# Nanobody substitutions against a Dialister cupin

The target is a cupin type-2 domain-containing protein from Dialister.

Target sequence: MINTIQEGVVFNLADKVEFKEGGFRPLVIDSNDKAEHVLMAVDAGVLIPDHQAPADLIFQALEGEAVLQVGGIDHPVRKGDFLFMKKGTLHHLQAVTKFKFSMVRIY

Starting nanobody, numbered sequentially along the chain: EVQLVESGGGLVQPGGSLRLSCAASGFNLRDSVMSWVRQAPGKGLEWVAVIVPAIDMIDYVDSVKGRFTISRDNAKKSLYLQMNSLRAEDTAVYYCARSDDYSLDNKLDFDVRGQGTLVTVSS

The predicted pose of the binder on its target:
């Protein structure tokens, strides 16, 4: 668990990461041998290129708009949208606006 | 104290292989954006490879794709660059580098760099 999160205290997840102009910024919220929780901030227009899911994962859009391509199929995503991916699934993400999302990887 | 120490450089013939290591201390390798960069004699710094462990993303400059492999071992606090099919143009001092973020417009935007290890590819 990162040092800016206190057990038993309510917080806004998206507030924990800031955008990088012309790039993206990952933040590992917590990680153990069962699961990894990652928060991402992606500047408008930035592409996270094709890669395979390293584990089964749960994607959740937190703010802004993006297109998440999964197995060759484009999914427009915005705040509150969820998507589940199995390990090995090829995907990429194209931010439309400044975009934040989280991933939980289940091992 | 954050430190990066490269090793594994040397003299190799064209077509040969070397494995570079980067020993990291004073930070958690898993939480960082890690890169290999190089500087050829009389040239500026060039980005070679990046690994973003948080999203399991790896990328390379086009000239080394298919020949070089970046990897990491979090338990040993080490970053590696396996270099195969080496060419004369790969001759450079190689550095490992760390950053908190990834910039598409400036892949040399890092906050810590090691002292480097020299790779010479020559007949």
């Amino acid at each position: 668990m990162i040092n800016t999160i206190q057990e038993g205290v309510v917080f806004n997840l998206a507030d924990k990461v800031e955008f990088k102009e012309g790039g993206f910024r990952p933040l590992v919220i917590d990680s153990n041998d069962k699961a990894e929780h990652v928060l991402m901030a992606v500047d408008a227009g930035v592409l996270i290129p094709d890669h395979q899911a390293p584990a089964d994962l749960i994607f959740q859009a937190l703010e802004g708009e993006a297109v998440l391509q999964v197995g060759g199929i484009d999914h427009p995503v915005r705040k509150g949208d969820f998507l589940f991916m199995k390990k090995g699934t090829l995907h990429h993400l194209q931010a439309v606006t400044k975009f934040k999302f989280s991933m939980v990887r289940i091992y | 104290e954050v430190q990066l120490v490269e090793s594994g450089g040397g003299l190799v013939q064209p077509g040969g292989s070397l494995r570079l290591s980067c020993a990291a201390s004073g930070f958690n390798l898993r939480d960082s954006v890690m890169s290999w960069v190089r500087q050829a004699p009389g040239k500026g710094l060039e980005w070679v490879a990046v690994i973003v462990p948080a999203i399991d993303m790896i990328d390379y400059v086009d000239s080394v794709k298919g020949r070089f492999t970046i990897s990491r071992d979090n338990a040993k606090k080490s970053l590696y660059l396996q270099m195969n099919s080496l060419r004369a143009e790969d001759t450079a001092v190689y550095y490992c580098a760390r950053s908190d973020d990834y910039s598409l417009d400036n892949k040399l935007d890092f906050d810590v760099r090691g002292q480097g290890t020299l790779v010479t590819v020559s007949s």

All structures and outcomes here are computed predictions, not laboratory measurements.

## The CDR2 and CDR3 loops

Does A54V, in CDR2, improve or worsen binding?

Prediction: It improves it. The binder's Ala54 rests against target Pro26 and makes a backbone hydrogen bond to target Arg105. Valine keeps both and also reaches target Val38, so its extra methyl groups probably fill nonpolar space. This mutant becomes the current lead.

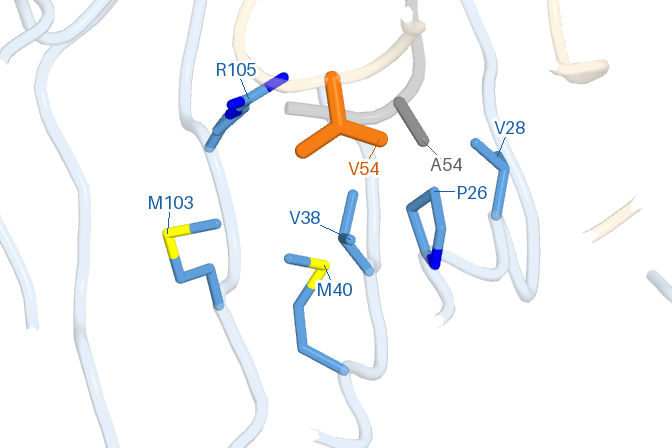
A54V near target Pro26, Val38 and Arg105, with the old side chain gray, the new one orange and target residues blue. The close-ups each come from a single predicted structure, whose polar contacts are dashed; the discussion ignores those that don't recur across predictions.

Is S103Y, in CDR3, an upgrade?

Prediction: No, a large downgrade. The binder's Ser103 only grazes the target loop from Lys20 to Gly23. With tyrosine, the nanobody cannot be placed reliably, perhaps because the ring has no room there.

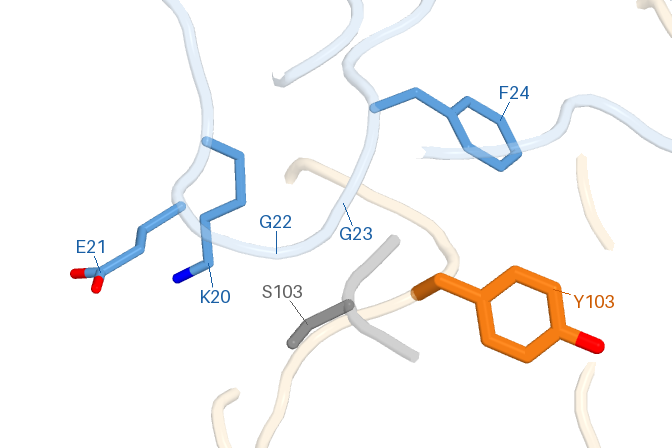
S103Y overlaid on the earlier design's pose, beside target Lys20 to Phe24.

Could I55D, in CDR2, give the binder a tighter hold?

Prediction: No, a much looser one. The binder's Ile55 nestles against target Phe24, Ile48 and His51, while the aspartate mutant has no dependable pose. Burying a charge in this largely nonpolar patch is probably costly.

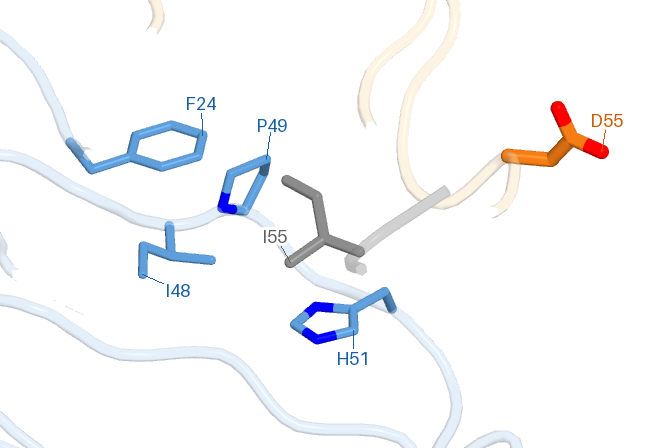
I55D overlaid on the earlier design's pose, near target Phe24, Ile48 and His51.

Would the CDR3 mutant D101G be preferred over the current lead?

Prediction: Yes, it binds far better. The binder's Asp101 forms salt bridges with target Lys20 and Arg25, which glycine only brushes. However, binder Asp100 gains a salt bridge to Lys20 and a backbone hydrogen bond to Arg25, and binder Ser103 bonds to the backbone of target Glu21. Glycine's flexibility may let these neighbors settle better. D101G is carried forward.

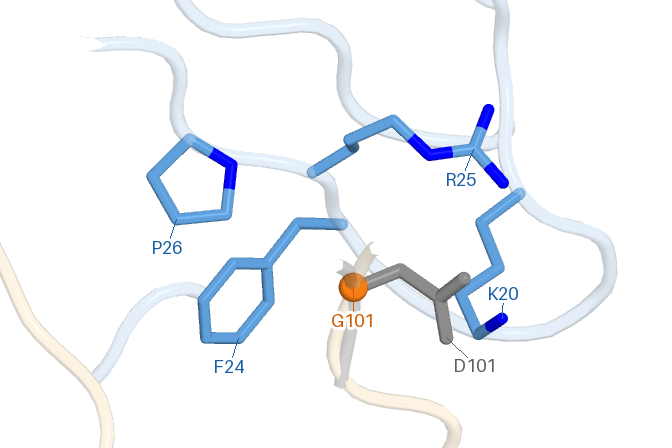
D101G with target Lys20, Phe24, Arg25 and Pro26.

## Binder position 53 and the charged contacts

Does P53W, in CDR2, improve binding?

Prediction: No, it is roughly neutral. The binder's Pro53 hardly meets target Pro26, and tryptophan finds no lasting partner. Changes elsewhere may cancel out: binder Asp31 gains contact with target Leu27, for example, while binder Arg30 loses its hydrogen bond to target Ser31. The lead is unchanged.

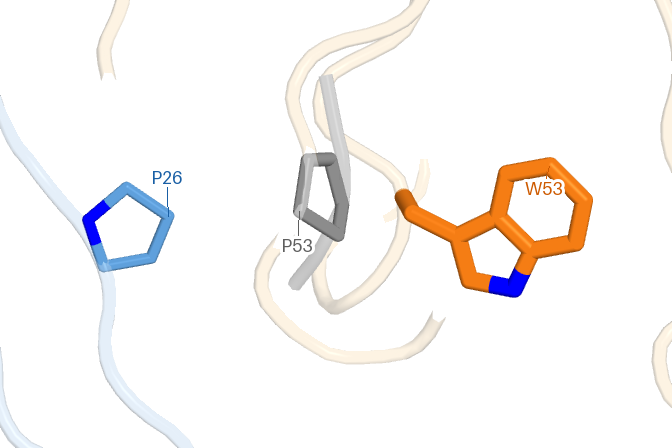
P53W with target Pro26.

Do P53R and Y102H together improve or worsen binding?

Prediction: They improve it. Unlike proline, binder Arg53 forms a salt bridge with target Glu36, though it also lies near the like-charged target Arg105. In CDR3, His102 keeps tyrosine's packing and backbone hydrogen bond with target Phe24. The new bridge is a plausible cause, but this mutant alone cannot separate the substitutions. Both join the lead.

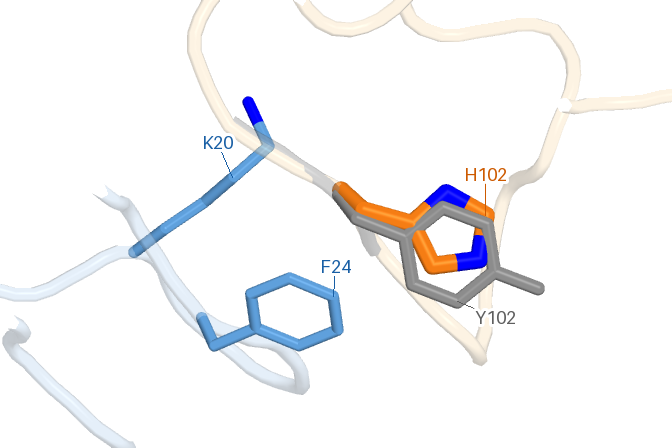
Y102H with target Lys20 and Phe24.

Is D100Y, in CDR3, an upgrade?

Prediction: No, a downgrade. In the current lead, binder Asp100 forms a salt bridge with target Arg25. Tyrosine still lies against that arginine and adds a backbone hydrogen bond to it, but this apparently cannot replace the charge pairing.

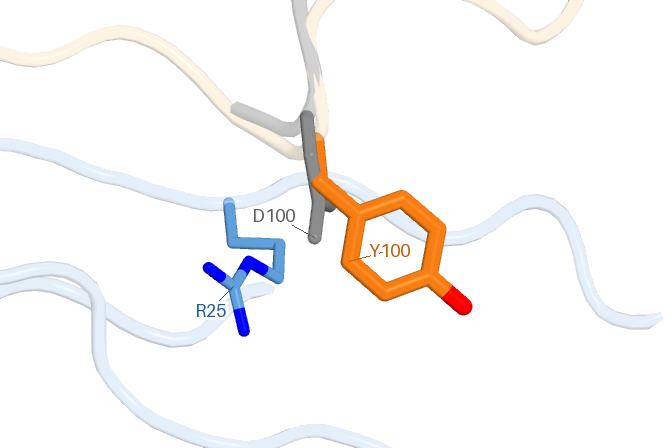
D100Y with target Arg25.

Could R53K tighten the binder's hold?

Prediction: No, it loosens it greatly. Lysine keeps the positive charge of binder Arg53, yet loses the bridge to target Glu36 and makes no stable contact. Arginine's longer reach and forked tip may be needed. Binder Ile55 also trades contact with target Ile48 for target Met40.

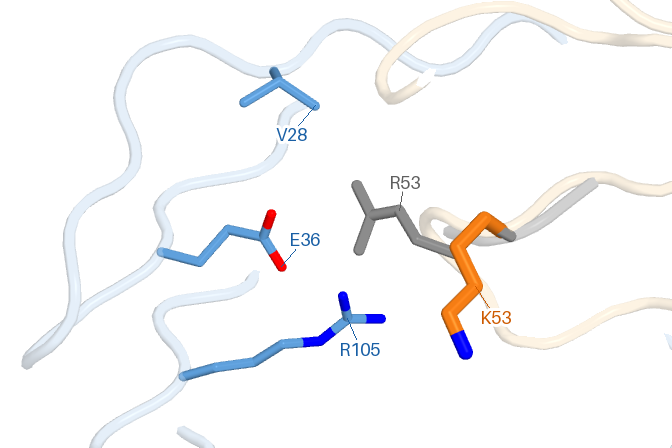
R53K with target Val28, Glu36 and Arg105.

## Around target Phe24 and Pro26

Would the CDR2 mutant M57L be preferred over the current lead?

Prediction: No; neither binds better. Methionine and leucine both lean on target Phe24, and these similarly sized nonpolar side chains seem to serve equally well. The lead keeps Met57.

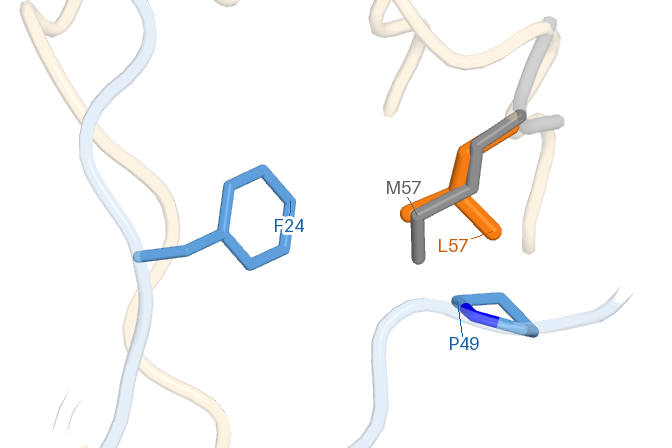
M57L with target Phe24 and Pro49.

Does combining V33W, in CDR1, with S103N improve binding?

Prediction: No, it makes binding much worse. Binder Trp33 keeps valine's contact with target Pro26 and adds target Phe24, while binder Asn103 presses on target Gly22, which serine only skims. Meanwhile, binder Val52 and Met57 both lose Phe24. Crowding is a possible cause, but neither substitution can be blamed alone.

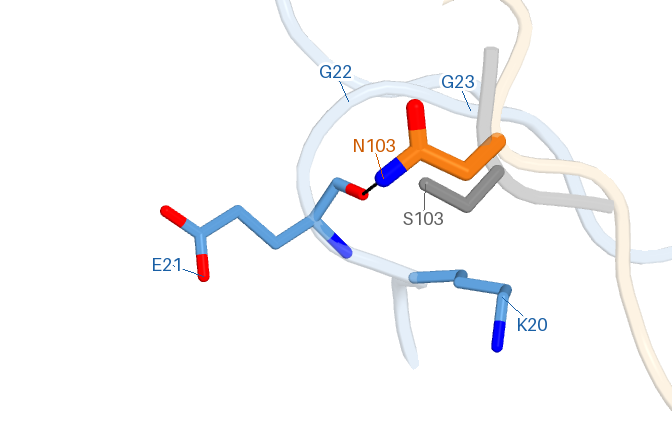
S103N beside target Lys20 to Gly23.

Does the reversal H102Y improve or worsen binding?

Prediction: Neither; it looks neutral. Either ring sits against target Phe24, and the hydrogen bond between the backbones persists. This points to P53R as the source of the earlier paired gain. The lead keeps His102.

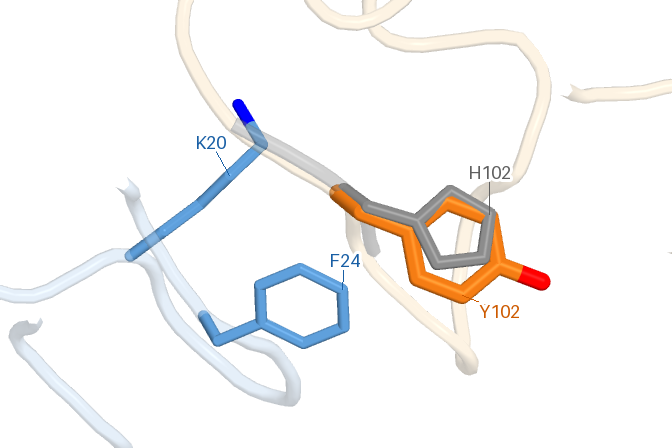
H102Y with target Lys20 and Phe24.

## CDR1 and the polar contacts

Is R30Y, in CDR1, together with D100I an upgrade?

Prediction: No, a downgrade. Binder Arg30 makes a hydrogen bond to target Ser31 and a salt bridge to target Glu36, and tyrosine keeps neither. Binder Ile100 still touches target Arg25 but lacks aspartate's salt bridge. The lost charge pairs probably matter, though each substitution's share is unknown.

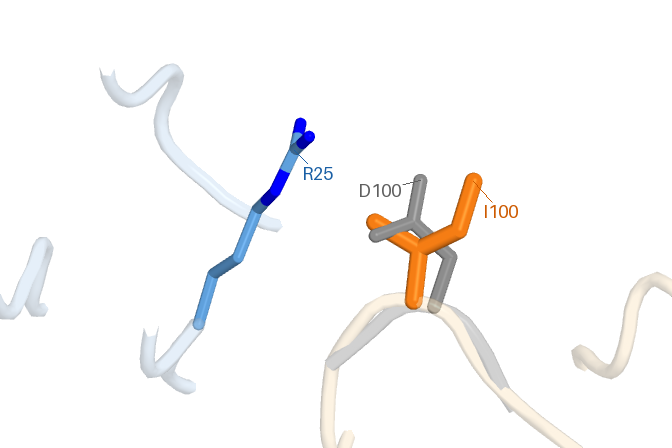
D100I with target Arg25.

Could D31F, in CDR1, give a tighter hold?

Prediction: No, a far looser one. Binder Asp31 touches target Val28 and sits near the like-charged target Glu36. Phenylalanine removes that repulsion, keeps Val28 and adds target Ser31, although binder Val54 loses target Val38. These contacts do not readily explain so large a drop.

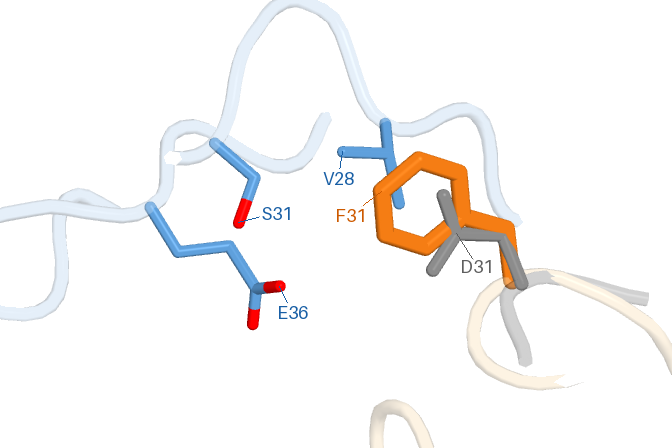
D31F with target Val28, Ser31 and Glu36.

## Side-chain fit in CDR3 and CDR2

Would the S103T mutant be preferred over the current lead?

Prediction: No, the lead binds better. Threonine packs against target Lys20, Gly22 and Gly23, where serine makes only glancing contact. Binder Asp100 swaps its backbone hydrogen bond to Lys20 for a salt bridge, and binder Val54 loses target Val38. Even one added methyl group may nudge the nanobody out of position.

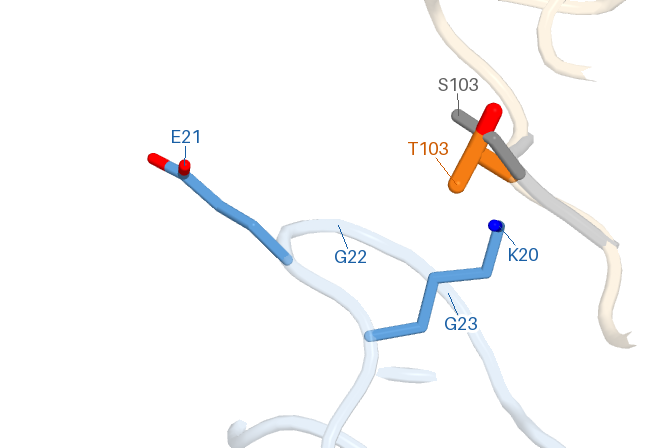
S103T beside target Lys20 to Gly23.

Does I55Y with H102M improve binding?

Prediction: No, it makes binding far worse. Binder Tyr55 keeps target Ile48 and His51 but gives up target Phe24 for target Met40 and Met103. Binder Met102 preserves histidine's contacts with Phe24. Elsewhere, binder Arg30 loses its bond to target Ser31, and binder Val33 leaves target Pro26. The bulky tyrosine may shift the interface, but its effect is not isolated.

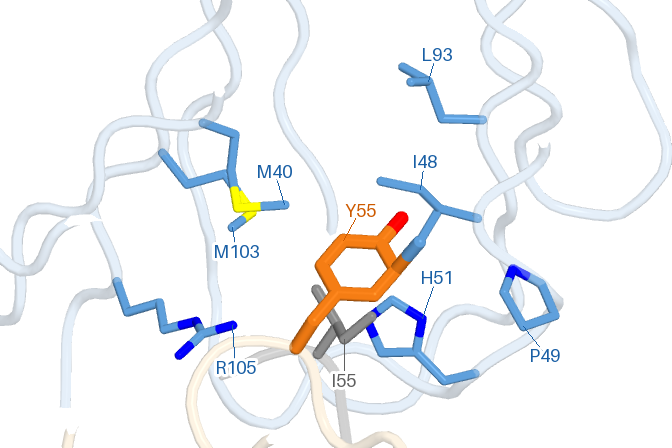
I55Y with target Met40, Ile48, His51 and Met103.

Does V54K improve or worsen binding?

Prediction: It worsens it sharply. Binder Val54 fits against target Pro26 and Val38, whereas the lysine mutant yields no trustworthy pose. A long, positive side chain probably suits neither this nonpolar spot nor the nearby target Arg105.

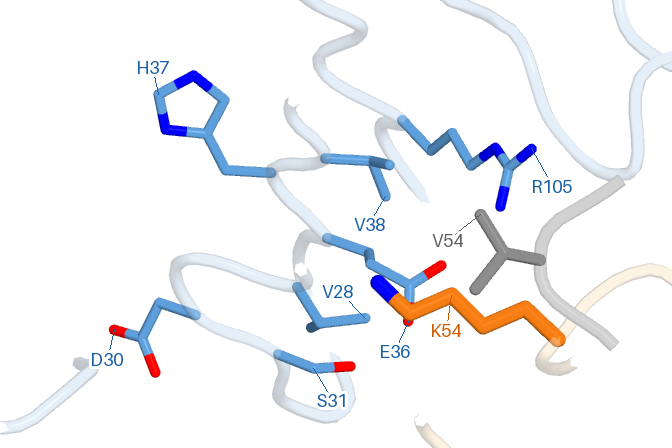
V54K overlaid on the earlier design's pose, near target Glu36, Val38 and Arg105.

## The whole interface

The best design in the series carries P53R, V54 in place of Ala54, D101G and Y102H, and is predicted to bind far better than the start.

Final sequence: EVQLVESGGGLVQPGGSLRLSCAASGFNLRDSVMSWVRQAPGKGLEWVAVIVRVIDMIDYVDSVKGRFTISRDNAKKSLYLQMNSLRAEDTAVYYCARSDGHSLDNKLDFDVRGQGTLVTVSS

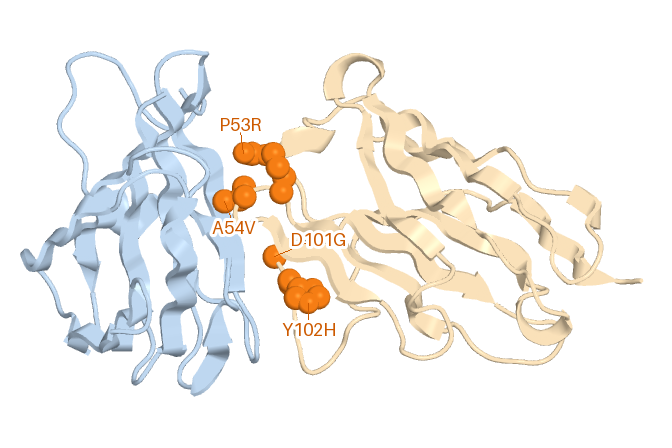
The final complex, with the target pale blue, the binder pale orange and side chains that differ from the start as orange spheres.

The predictions favor a nonpolar center built from moderately sized side chains. Binder Val54 covers target Pro26 and Val38, and binder Ile55 meets target Phe24, Ile48 and His51. Binder Val33, Val52 and either methionine or leucine at 57 complete this patch.

Around it, they favor charge pairing: binder Arg53 and Arg30 with target Glu36, and binder Asp100 with target Arg25. Binder Asp109 also pairs with target Lys20, though no mutant tests it. In CDR3, glycine is preferred to aspartate at 101, histidine or tyrosine serves at 102, and the small serine fares best at 103.

The predictions argue against lysine at binder positions 53 or 54, aspartate at 55, phenylalanine at 31, loss of the negative charge at 100 and added bulk at 103. An extra contact is no guarantee of better modelled binding, especially when contacts elsewhere are lost.